The binder covers a surface of the target in which arginine-rich loops and helices surround a few exposed nonpolar side chains. The target is a tetrapyrrole biosynthesis uroporphyrinogen III synthase domain-containing protein from Aureimonas, and the binder is a helical minibinder of 90 residues.

Target sequence: MARVLVLREPEDGARTAAILRARGHEPLLLPLQVVRPLVPPLGPEPVGGFLATSAHAAPWLAAHATGAGAPVLAVGARTAEALHARGIPDVIEGPGRAEDLVPLAEALRSRAPLVYAAGRVRLPDLERGLAARGVAVRALEVYDMADRRPTDEEIDRVLSGGVPDAVLLLSRRQAELFEALSSSRPALRSLGLRPLCLSEAVAARLDPSRRPEWGARPTLEDLLARLS

Starting binder sequence: SDSSDSSISSLSQEISELMEEIYELMEEFKNQYPNNSHNGPEYLEMYRLFEEFFDELTDDFVDADDEEELEEVLELLEDFREILLDFLEQ

Structure prediction before any mutation:
Amino acid sequence: MARVLVLREPEDGARTAAILRARGHEPLLLPLQVVRPLVPPLGPEPVGGFLATSAHAAPWLAAHATGAGAPVLAVGARTAEALHARGIPDVIEGPGRAEDLVPLAEALRSRAPLVYAAGRVRLPDLERGLAARGVAVRALEVYDMADRRPTDEEIDRVLSGGVPDAVLLLSRRQAELFEALSSSRPALRSLGLRPLCLSEAVAARLDPSRRPEWGARPTLEDLLARLS
Amino acid sequence: SDSSDSSISSLSQEISELMEEIYELMEEFKNQYPNNSHNGPEYLEMYRLFEEFFDELTDDFVDADDEEELEEVLELLEDFREILLDFLEQ
Repeated sequence: MARVLVLREPEDGARTAAILRARGHEPLLLPLQVVRPLVPPLGPEPVGGFLATSAHAAPWLAAHATGAGAPVLAVGARTAEALHARGIPDVIEGPGRAEDLVPLAEALRSRAPLVYAAGRVRLPDLERGLAARGVAVRALEVYDMADRRPTDEEIDRVLSGGVPDAVLLLSRRQAELFEALSSSRPALRSLGLRPLCLSEAVAARLDPSRRPEWGARPTLEDLLARLS
Repeated sequence: SDSSDSSISSLSQEISELMEEIYELMEEFKNQYPNNSHNGPEYLEMYRLFEEFFDELTDDFVDADDEEELEEVLELLEDFREILLDFLEQ
């Protein structure tokens, strides 16, 4: 049994925590990232359909797409499941690649523009493909992934519940945020905390003196096997 | 079944190898930055977007539960690689 610090945004972190508990470990949740909903108005213009490339767009779409009476084209299964879970009735599931949404968007044959319920950070490939086909689209930024700085009170509460044995670092950004956090809280560095990194590339974001660890494959399964 | 487990392991390995390739391409893109005076600031902004997108795909990989989700991640990584290659050729 190990006490494992989980830094993922809350919904992802809850899934990781469930996996840790199933393996007999104790998750300690301290999110360093959060999905920030951006709440742009849809506006009064007619909408021919919606596009979604991430499950993170589902809350905004749940609030706006049903009233518009237009279908939602989802890039793949995960996004479609999130939309269905929110009660959106008219979802068209794409094959998993954003560029493959282009022929589906063309097939709608809508006279009104499509609305892309987009993240603030995105590749331009979908918008370029739609433009190349003459499909009118208007992007609305409906979510952002934001860095989150826990309060000193929150950190103290996590530490008072038990000394963590390890921390999961599942992306370069998480490793960078953790490094910054522990620089401001020397007690975290002095606890002998094992940094369990998804890959060597993630570990490279840490000071080598932290002696980061990673598994043979960049999978959560291989990483958690190191806790036995 | 056993064939499903083998496909998941094979896809995970393929994804891992592609992520290493993409990381190398991102480093190559970054290294062109100091010598591209015409597009210098735009290169830095594009590199930041590449890093954020790569981190997002890494999260998707960590969360993938089955063969279909792993195939989605693989396809997105293949698309990302092609975008990086296009930028490096310019």

All structures are predicted, and every binding outcome is computed from them rather than measured. Each trial alters the working design, meaning the best binder so far. Residues belong to the binder unless marked as the target's.

Trial 1 combines T58F and F80L. In helix 2, T58 grazes target L170 and L198, while F80 in helix 3 rests on target L123. Against the working design, the variant loses on predicted affinity and is set aside. It has no reliable pose. A ring may crowd position 58, or leucine may cover target L123 less well, but the effects cannot be separated.

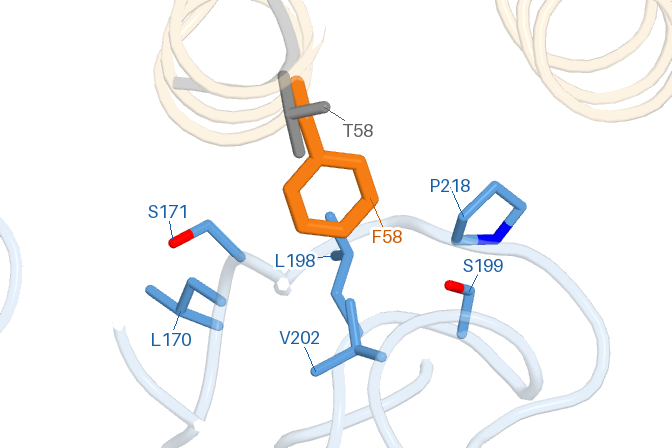
T58F overlaid on the earlier pose near target L170, L198 and P218, with the old side chain gray, the new one orange and target residues blue. The close-ups each come from a single predicted structure, whose polar contacts are dashed; the text follows the consensus of the predictions, so the two can differ.

Trial 2 makes Y23E in helix 1, where the tyrosine lies against target R172. With this substitution, binding is predicted to be better. The glutamate keeps the packing and adds a salt bridge to the same arginine, so charge pairing is the likely benefit. Y23E enters the working design.

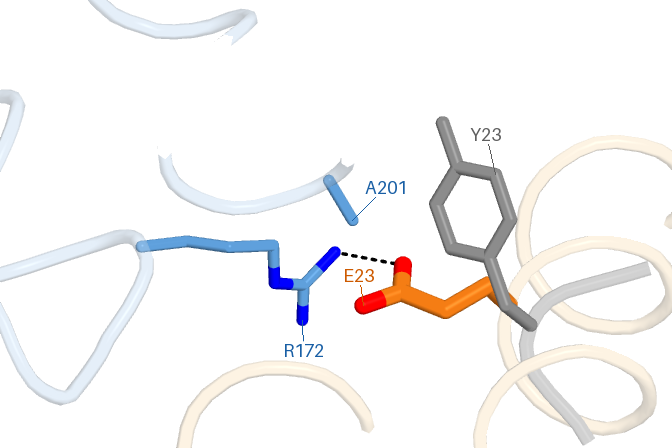
Y23E with target R172 and A201.

Trial 3 tests E52Q in helix 2. E52 forms a salt bridge with target R120 and packs against target V121. Computationally, the variant binds comparably to the working design, which is retained. Q52 still meets target V121 and hydrogen-bonds to target D144 and the backbone of target M145. These bonds plausibly offset the lost charge pair.

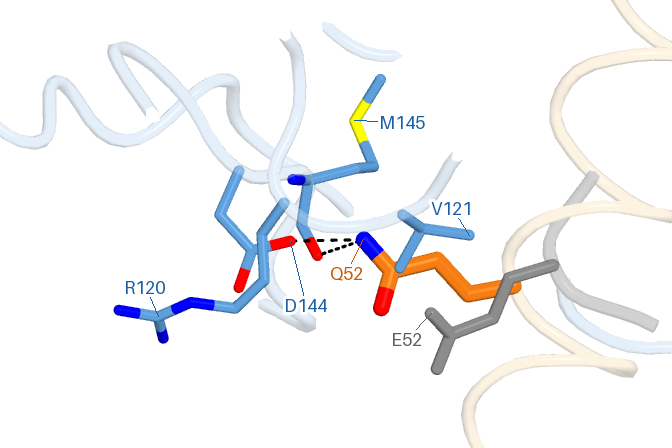
E52Q with target R120, V121, D144 and M145.

Trial 4 makes T58E, replacing the threonine at the edge of target L170 and L198. The binder's predicted hold on the target is far weaker, and the substitution is dropped. No dependable pose emerges, but a longer, charged side chain probably suits these leucines poorly, since burying a carboxylate strips it of water.

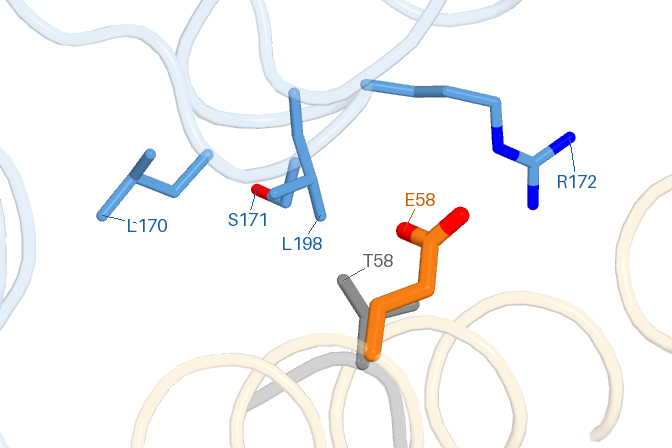
T58E overlaid on the earlier pose near target L170, S171, R172 and L198.

Trial 5 pairs E52Y with E56F in helix 2. E52 contacts target R120 and V121, and E56 only brushes target V121 and Y143. With both in place, modelled binding is weaker than for the working design, so neither is kept. The variant's placement is uncertain. Aromatic bulk may be the problem, since losing the charge at 52 was tolerated with glutamine.

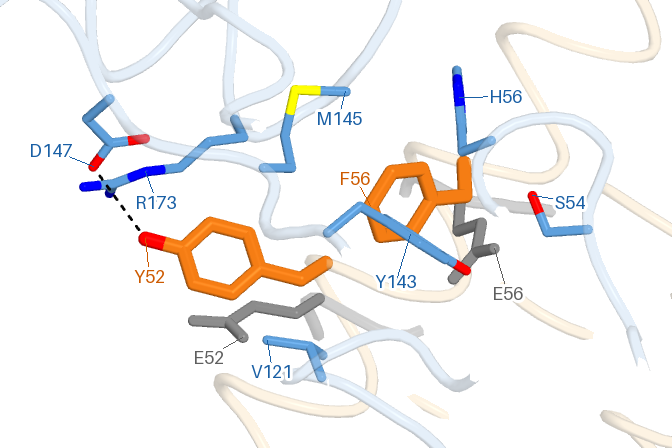
E52Y and E56F with target V121, Y143, M145 and R173.

Trial 6 introduces E68L and F80E in helix 3. E68 sits near the like charge of target E93, and F80 packs against target L123. The variant ties with the working design on predicted affinity and is not adopted. L68 skims target A77, E80 still rests on target L123, and the salt bridge to target R78 passes from E69 to D63. Either the ring at 80 is dispensable or relief of repulsion at 68 masks its loss.

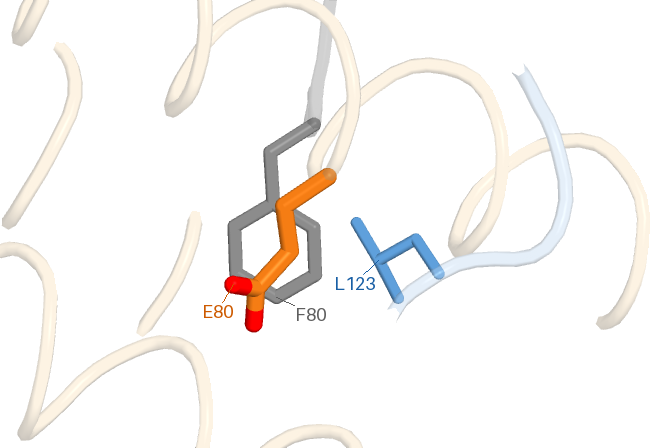
F80E with target L123.

Trial 7 combines S16V and D65Y. S16 in helix 1 lies against target P218, whereas D65, in a loop, has no persistent target contact. If both are made, binding is likely to be comparable, and the working design stands. V16 retains the proline contact and Y65 finds no steady partner, consistent with an interface that is little altered.

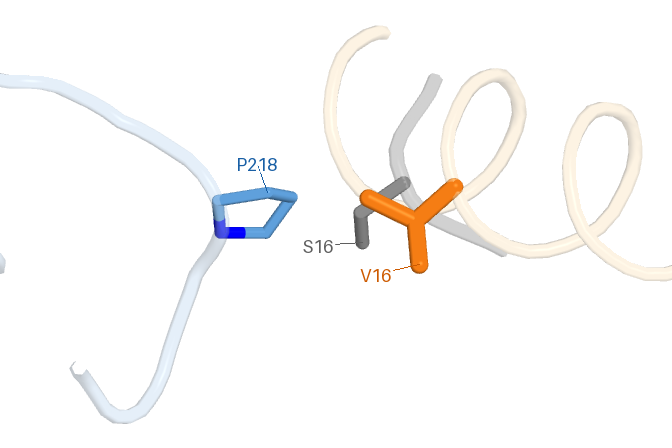
S16V with target P218.

Trial 8 makes Y47L in helix 2, where the tyrosine has only a glancing contact with target R172. In the computation, the variant binds about as well as the working design and is not taken up. L47 has no lasting contact with the target, suggesting that this position contributes little.

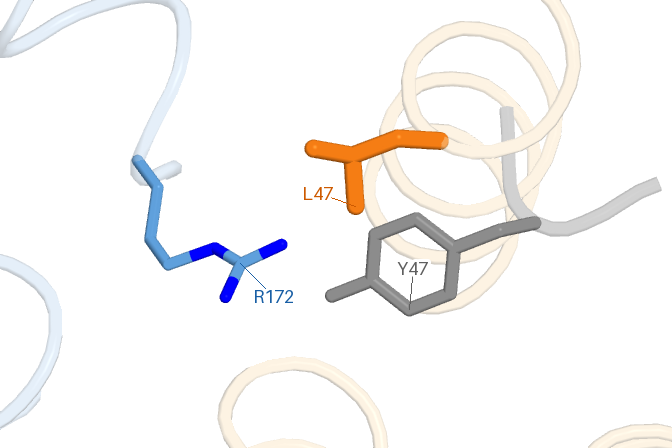
Y47L with target R172.

Trial 9 tests S16N, again replacing the serine against target P218. The modelled hold on the target is weaker, and serine stays. N16 still meets the proline. Elsewhere, D63 and E72 gain packing on target R78 and G76, respectively, while E52 loses its salt bridge to target R120. The contacts give no clear explanation, although a larger polar group may suit the proline less well than serine or valine does.

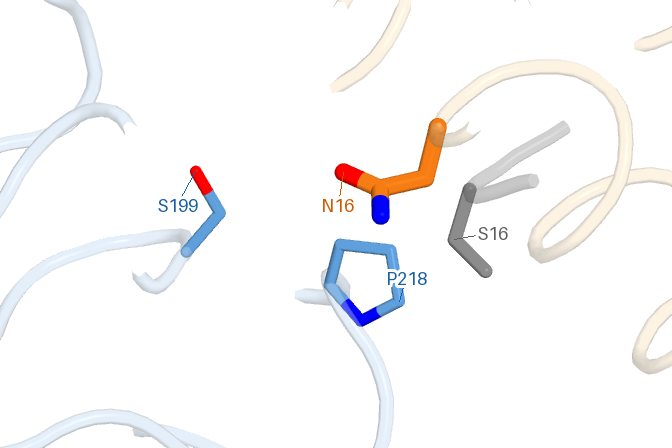
S16N with target S199 and P218.

Trial 10 pairs E56Q with D59E in helix 2. E56 grazes target V121 and Y143. D59 holds target R8 through a salt bridge and a backbone hydrogen bond, close to the like charge of target D12. With the pair in place, predicted binding is stronger than for the working design. Q56 remains marginal, while E59 keeps the salt bridge, still near target D12, and hydrogen-bonds to target Q174. The longer reach of glutamate may help, though neither substitution is tested alone. Both are carried forward.

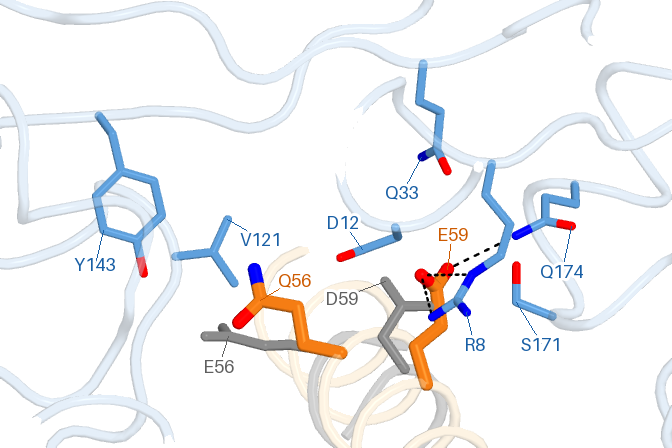
D59E and E56Q with target R8, D12, V121 and Q174.

Trial 11 combines the reversion E23Y with M26I in helix 1. In the current model, E23 only skims target R172, S199 and A201, and M26 brushes target R172. Against the working design, the variant ties on predicted affinity, so nothing changes. Y23 packs against target R172 and A201, F54 also settles on that arginine, and I26 stays peripheral. Packing may compensate for the lost charge, and the earlier advantage of glutamate seems to depend on context.

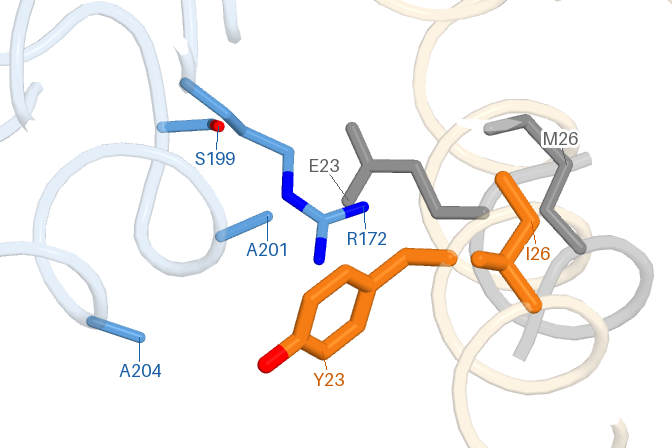
E23Y and M26I with target R172, S199 and A201.

Trial 12 makes E75G in helix 3, where the glutamate packs against target R97. If this substitution is made, binding is expected to be better. G75 makes only slight contact with target G96 and R97, but the contacts around target R78 rearrange. D60 and D63 gain salt bridges to it, while E69 loses its bridge and D63 its backbone hydrogen bond. Removing the side chain may let the binder settle more favorably, despite glycine's usual cost to a helix. E75G joins the working design.

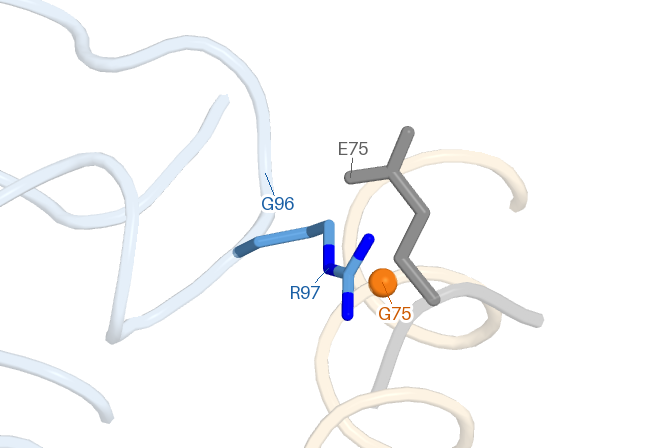
E75G with target G96 and R97.

Trial 13 introduces L49A and Q56I in helix 2. L49 packs against target V121, and Q56 lightly touches target V121, Y143 and M145. Computationally, this binder compares very unfavorably with the working design and is discarded. Its pose cannot be assigned with confidence. Alanine may leave the target valine uncovered, or the branched isoleucine may fit poorly, and the pairing leaves both possibilities open.

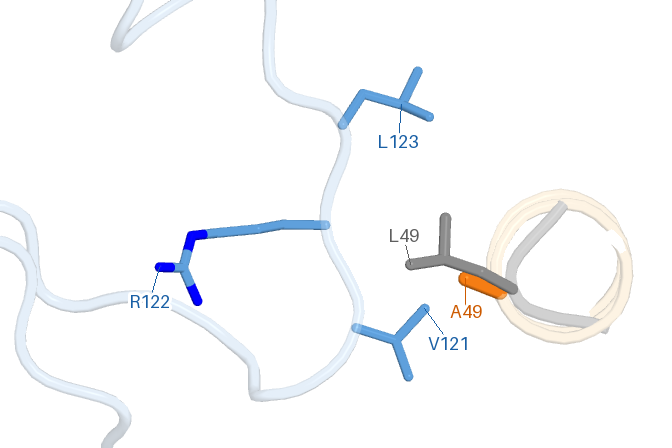
L49A overlaid on the earlier pose near target V121, R122 and L123.

Trial 14 combines D55P and E69V. D55 in helix 2 rests on target S171 and hydrogen-bonds to the backbone of target R172 and R173, while E69 in helix 3 packs against target R78. The variant's predicted hold is much weaker, and neither substitution is kept. P55 packs on target R173 without those hydrogen bonds, and V69 still meets target R78. F50 and F53 lose packing on target L123 and R122, respectively. Proline plausibly both removes a polar anchor and distorts the helix, although E69V may contribute.

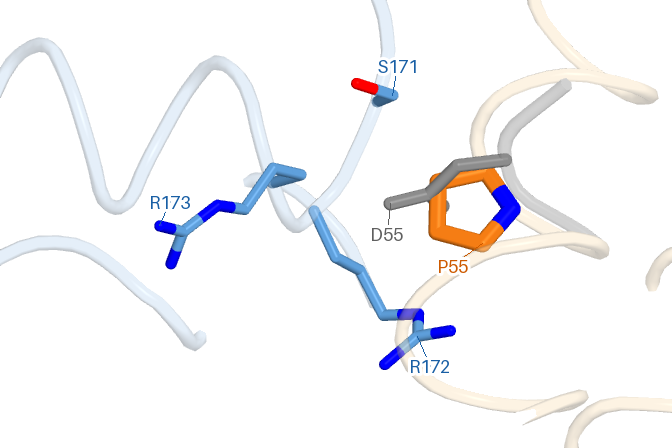
D55P with target S171, R172 and R173.

Trial 15 tests D79S in helix 3. D79 packs against target R97 and A98, forming a salt bridge with the first and a hydrogen bond to the backbone of the second, but lies near target E99 and D125. With serine in place, predicted binding is about the same, so D79 remains. S79 hydrogen-bonds to target E99, and E82 also loses its bridge to target R97. Lost attraction and relieved repulsion may roughly cancel.

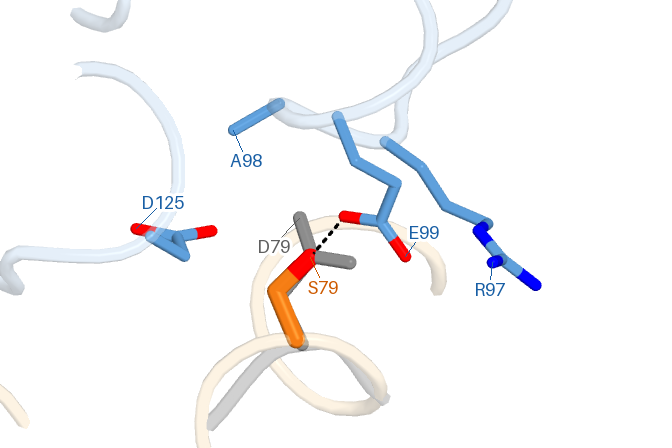
D79S with target R97, A98, E99 and D125.

Trial 16 pairs the reversion E59D with E72L. E59 engages target R8 and Q174. E72 in helix 3 nestles against target V75, G76, R78 and T79, hydrogen-bonding to the backbone of target residues 77 to 79 and to the T79 side chain. The variant loses heavily on predicted affinity and is dropped. D59 keeps target R8 but not Q174. L72 packs on target V75 and G96, making a main-chain hydrogen bond with the latter. Leucine cannot replace a carboxylate that caps the start of a target helix, which is probably the larger loss, though the reversion may add to it.

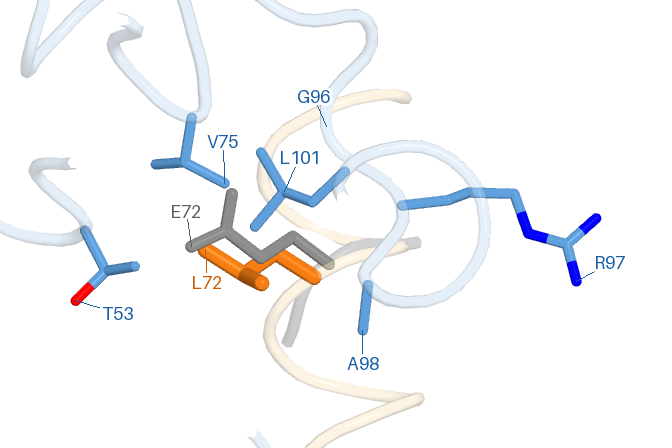
E72L with target V75, G96 and R97, showing the old binder overlaid on the new pose.

Trial 17 combines F53Y and T58G in helix 2. F53 lies across target V121, R122 and L123, and T58 grazes target L170 and L198. With both made, binding is predicted to be better. Y53 packs against target R122 and L123, and G58 only skims target L198. E23 regains its salt bridge to target R172, and D55 and E59 each gain packing while giving up a backbone hydrogen bond. Less bulk at 58 may ease the helix's approach, consistent with the larger residues tried there, but the tyrosine could share the credit. Both are carried forward.

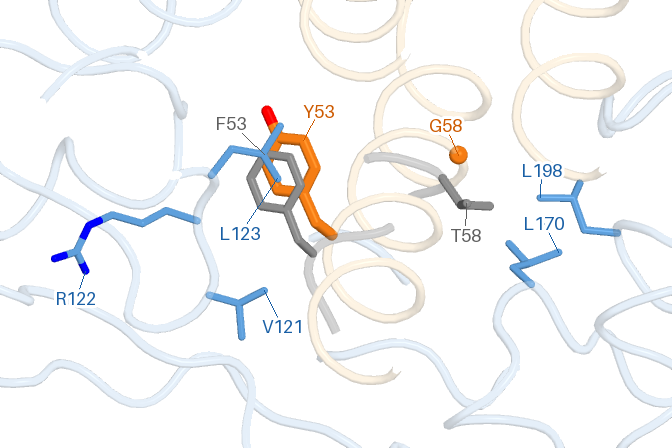
F53Y and T58G with target V121, R122, L123, L170 and L198.

Trial 18 makes D55E. D55 now packs against target S171 and R172, holding the arginine by both a salt bridge and a hydrogen bond to its backbone. Computationally, the variant binds less favorably than the working design, and aspartate stays. E55 instead hydrogen-bonds to target Q33 and S171 and packs on target R173, while M19 loses its packing on target P218. The extra methylene probably carries the carboxylate past its best position.

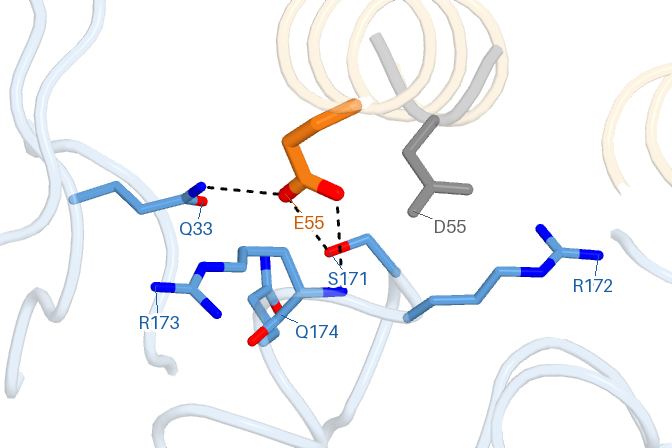
D55E with target Q33, S171, R172 and R173.

The best design overall is that of trial 17, carrying Y23E, F53Y, E56Q, T58G, D59E and E75G. Its interface is modelled with confidence, and it is predicted to bind far better than the starting binder.

Final binder sequence: SDSSDSSISSLSQEISELMEEIEELMEEFKNQYPNNSHNGPEYLEMYRLFEEYFDQLGEDFVDADDEEELEEVLGLLEDFREILLDFLEQ

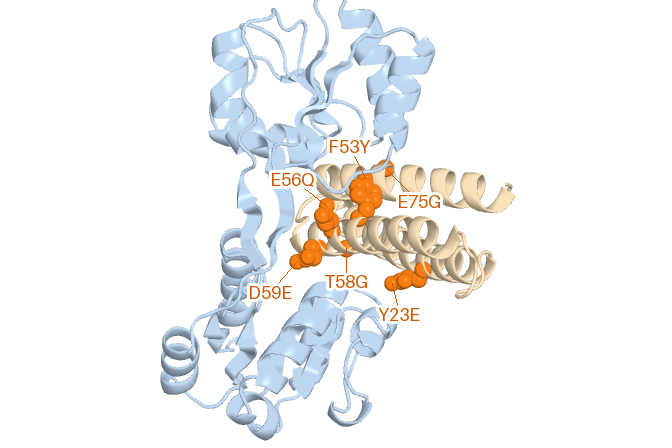
The final complex, with the target pale blue, the binder pale orange and side chains that differ from the start as orange spheres.

For this target, the predictions favor well-placed acidic side chains around a nonpolar patch. The best-supported anchor is the short aspartate at 55, against target S171 and R172, followed by the glutamate at 72, which caps the target backbone at residues 77 to 79. Glutamate at 59 links target R8 and Q174, aspartates at 60 and 63 meet target R78, and glutamates at 23 and 51 pair with target R172. Charge appears less important at 52 and 79, where neutral polar residues give comparable predictions.

Packing comes from F50, Y53, F80 and I83 around target L123, and from S16, M19, F61 and V62 along target L198 and residues 218 to 220, although several of these positions are untested. The models favor glycine at 75, a small residue at 58, serine or valine at 16 and, tentatively, leucine at 49. They disfavor glutamate at 55 or 58 and asparagine at 16. On the weaker evidence of paired substitutions, they also argue against proline at 55, leucine at 72, phenylalanine at 58, aromatic rings at both 52 and 56, and alanine at 49 together with isoleucine at 56.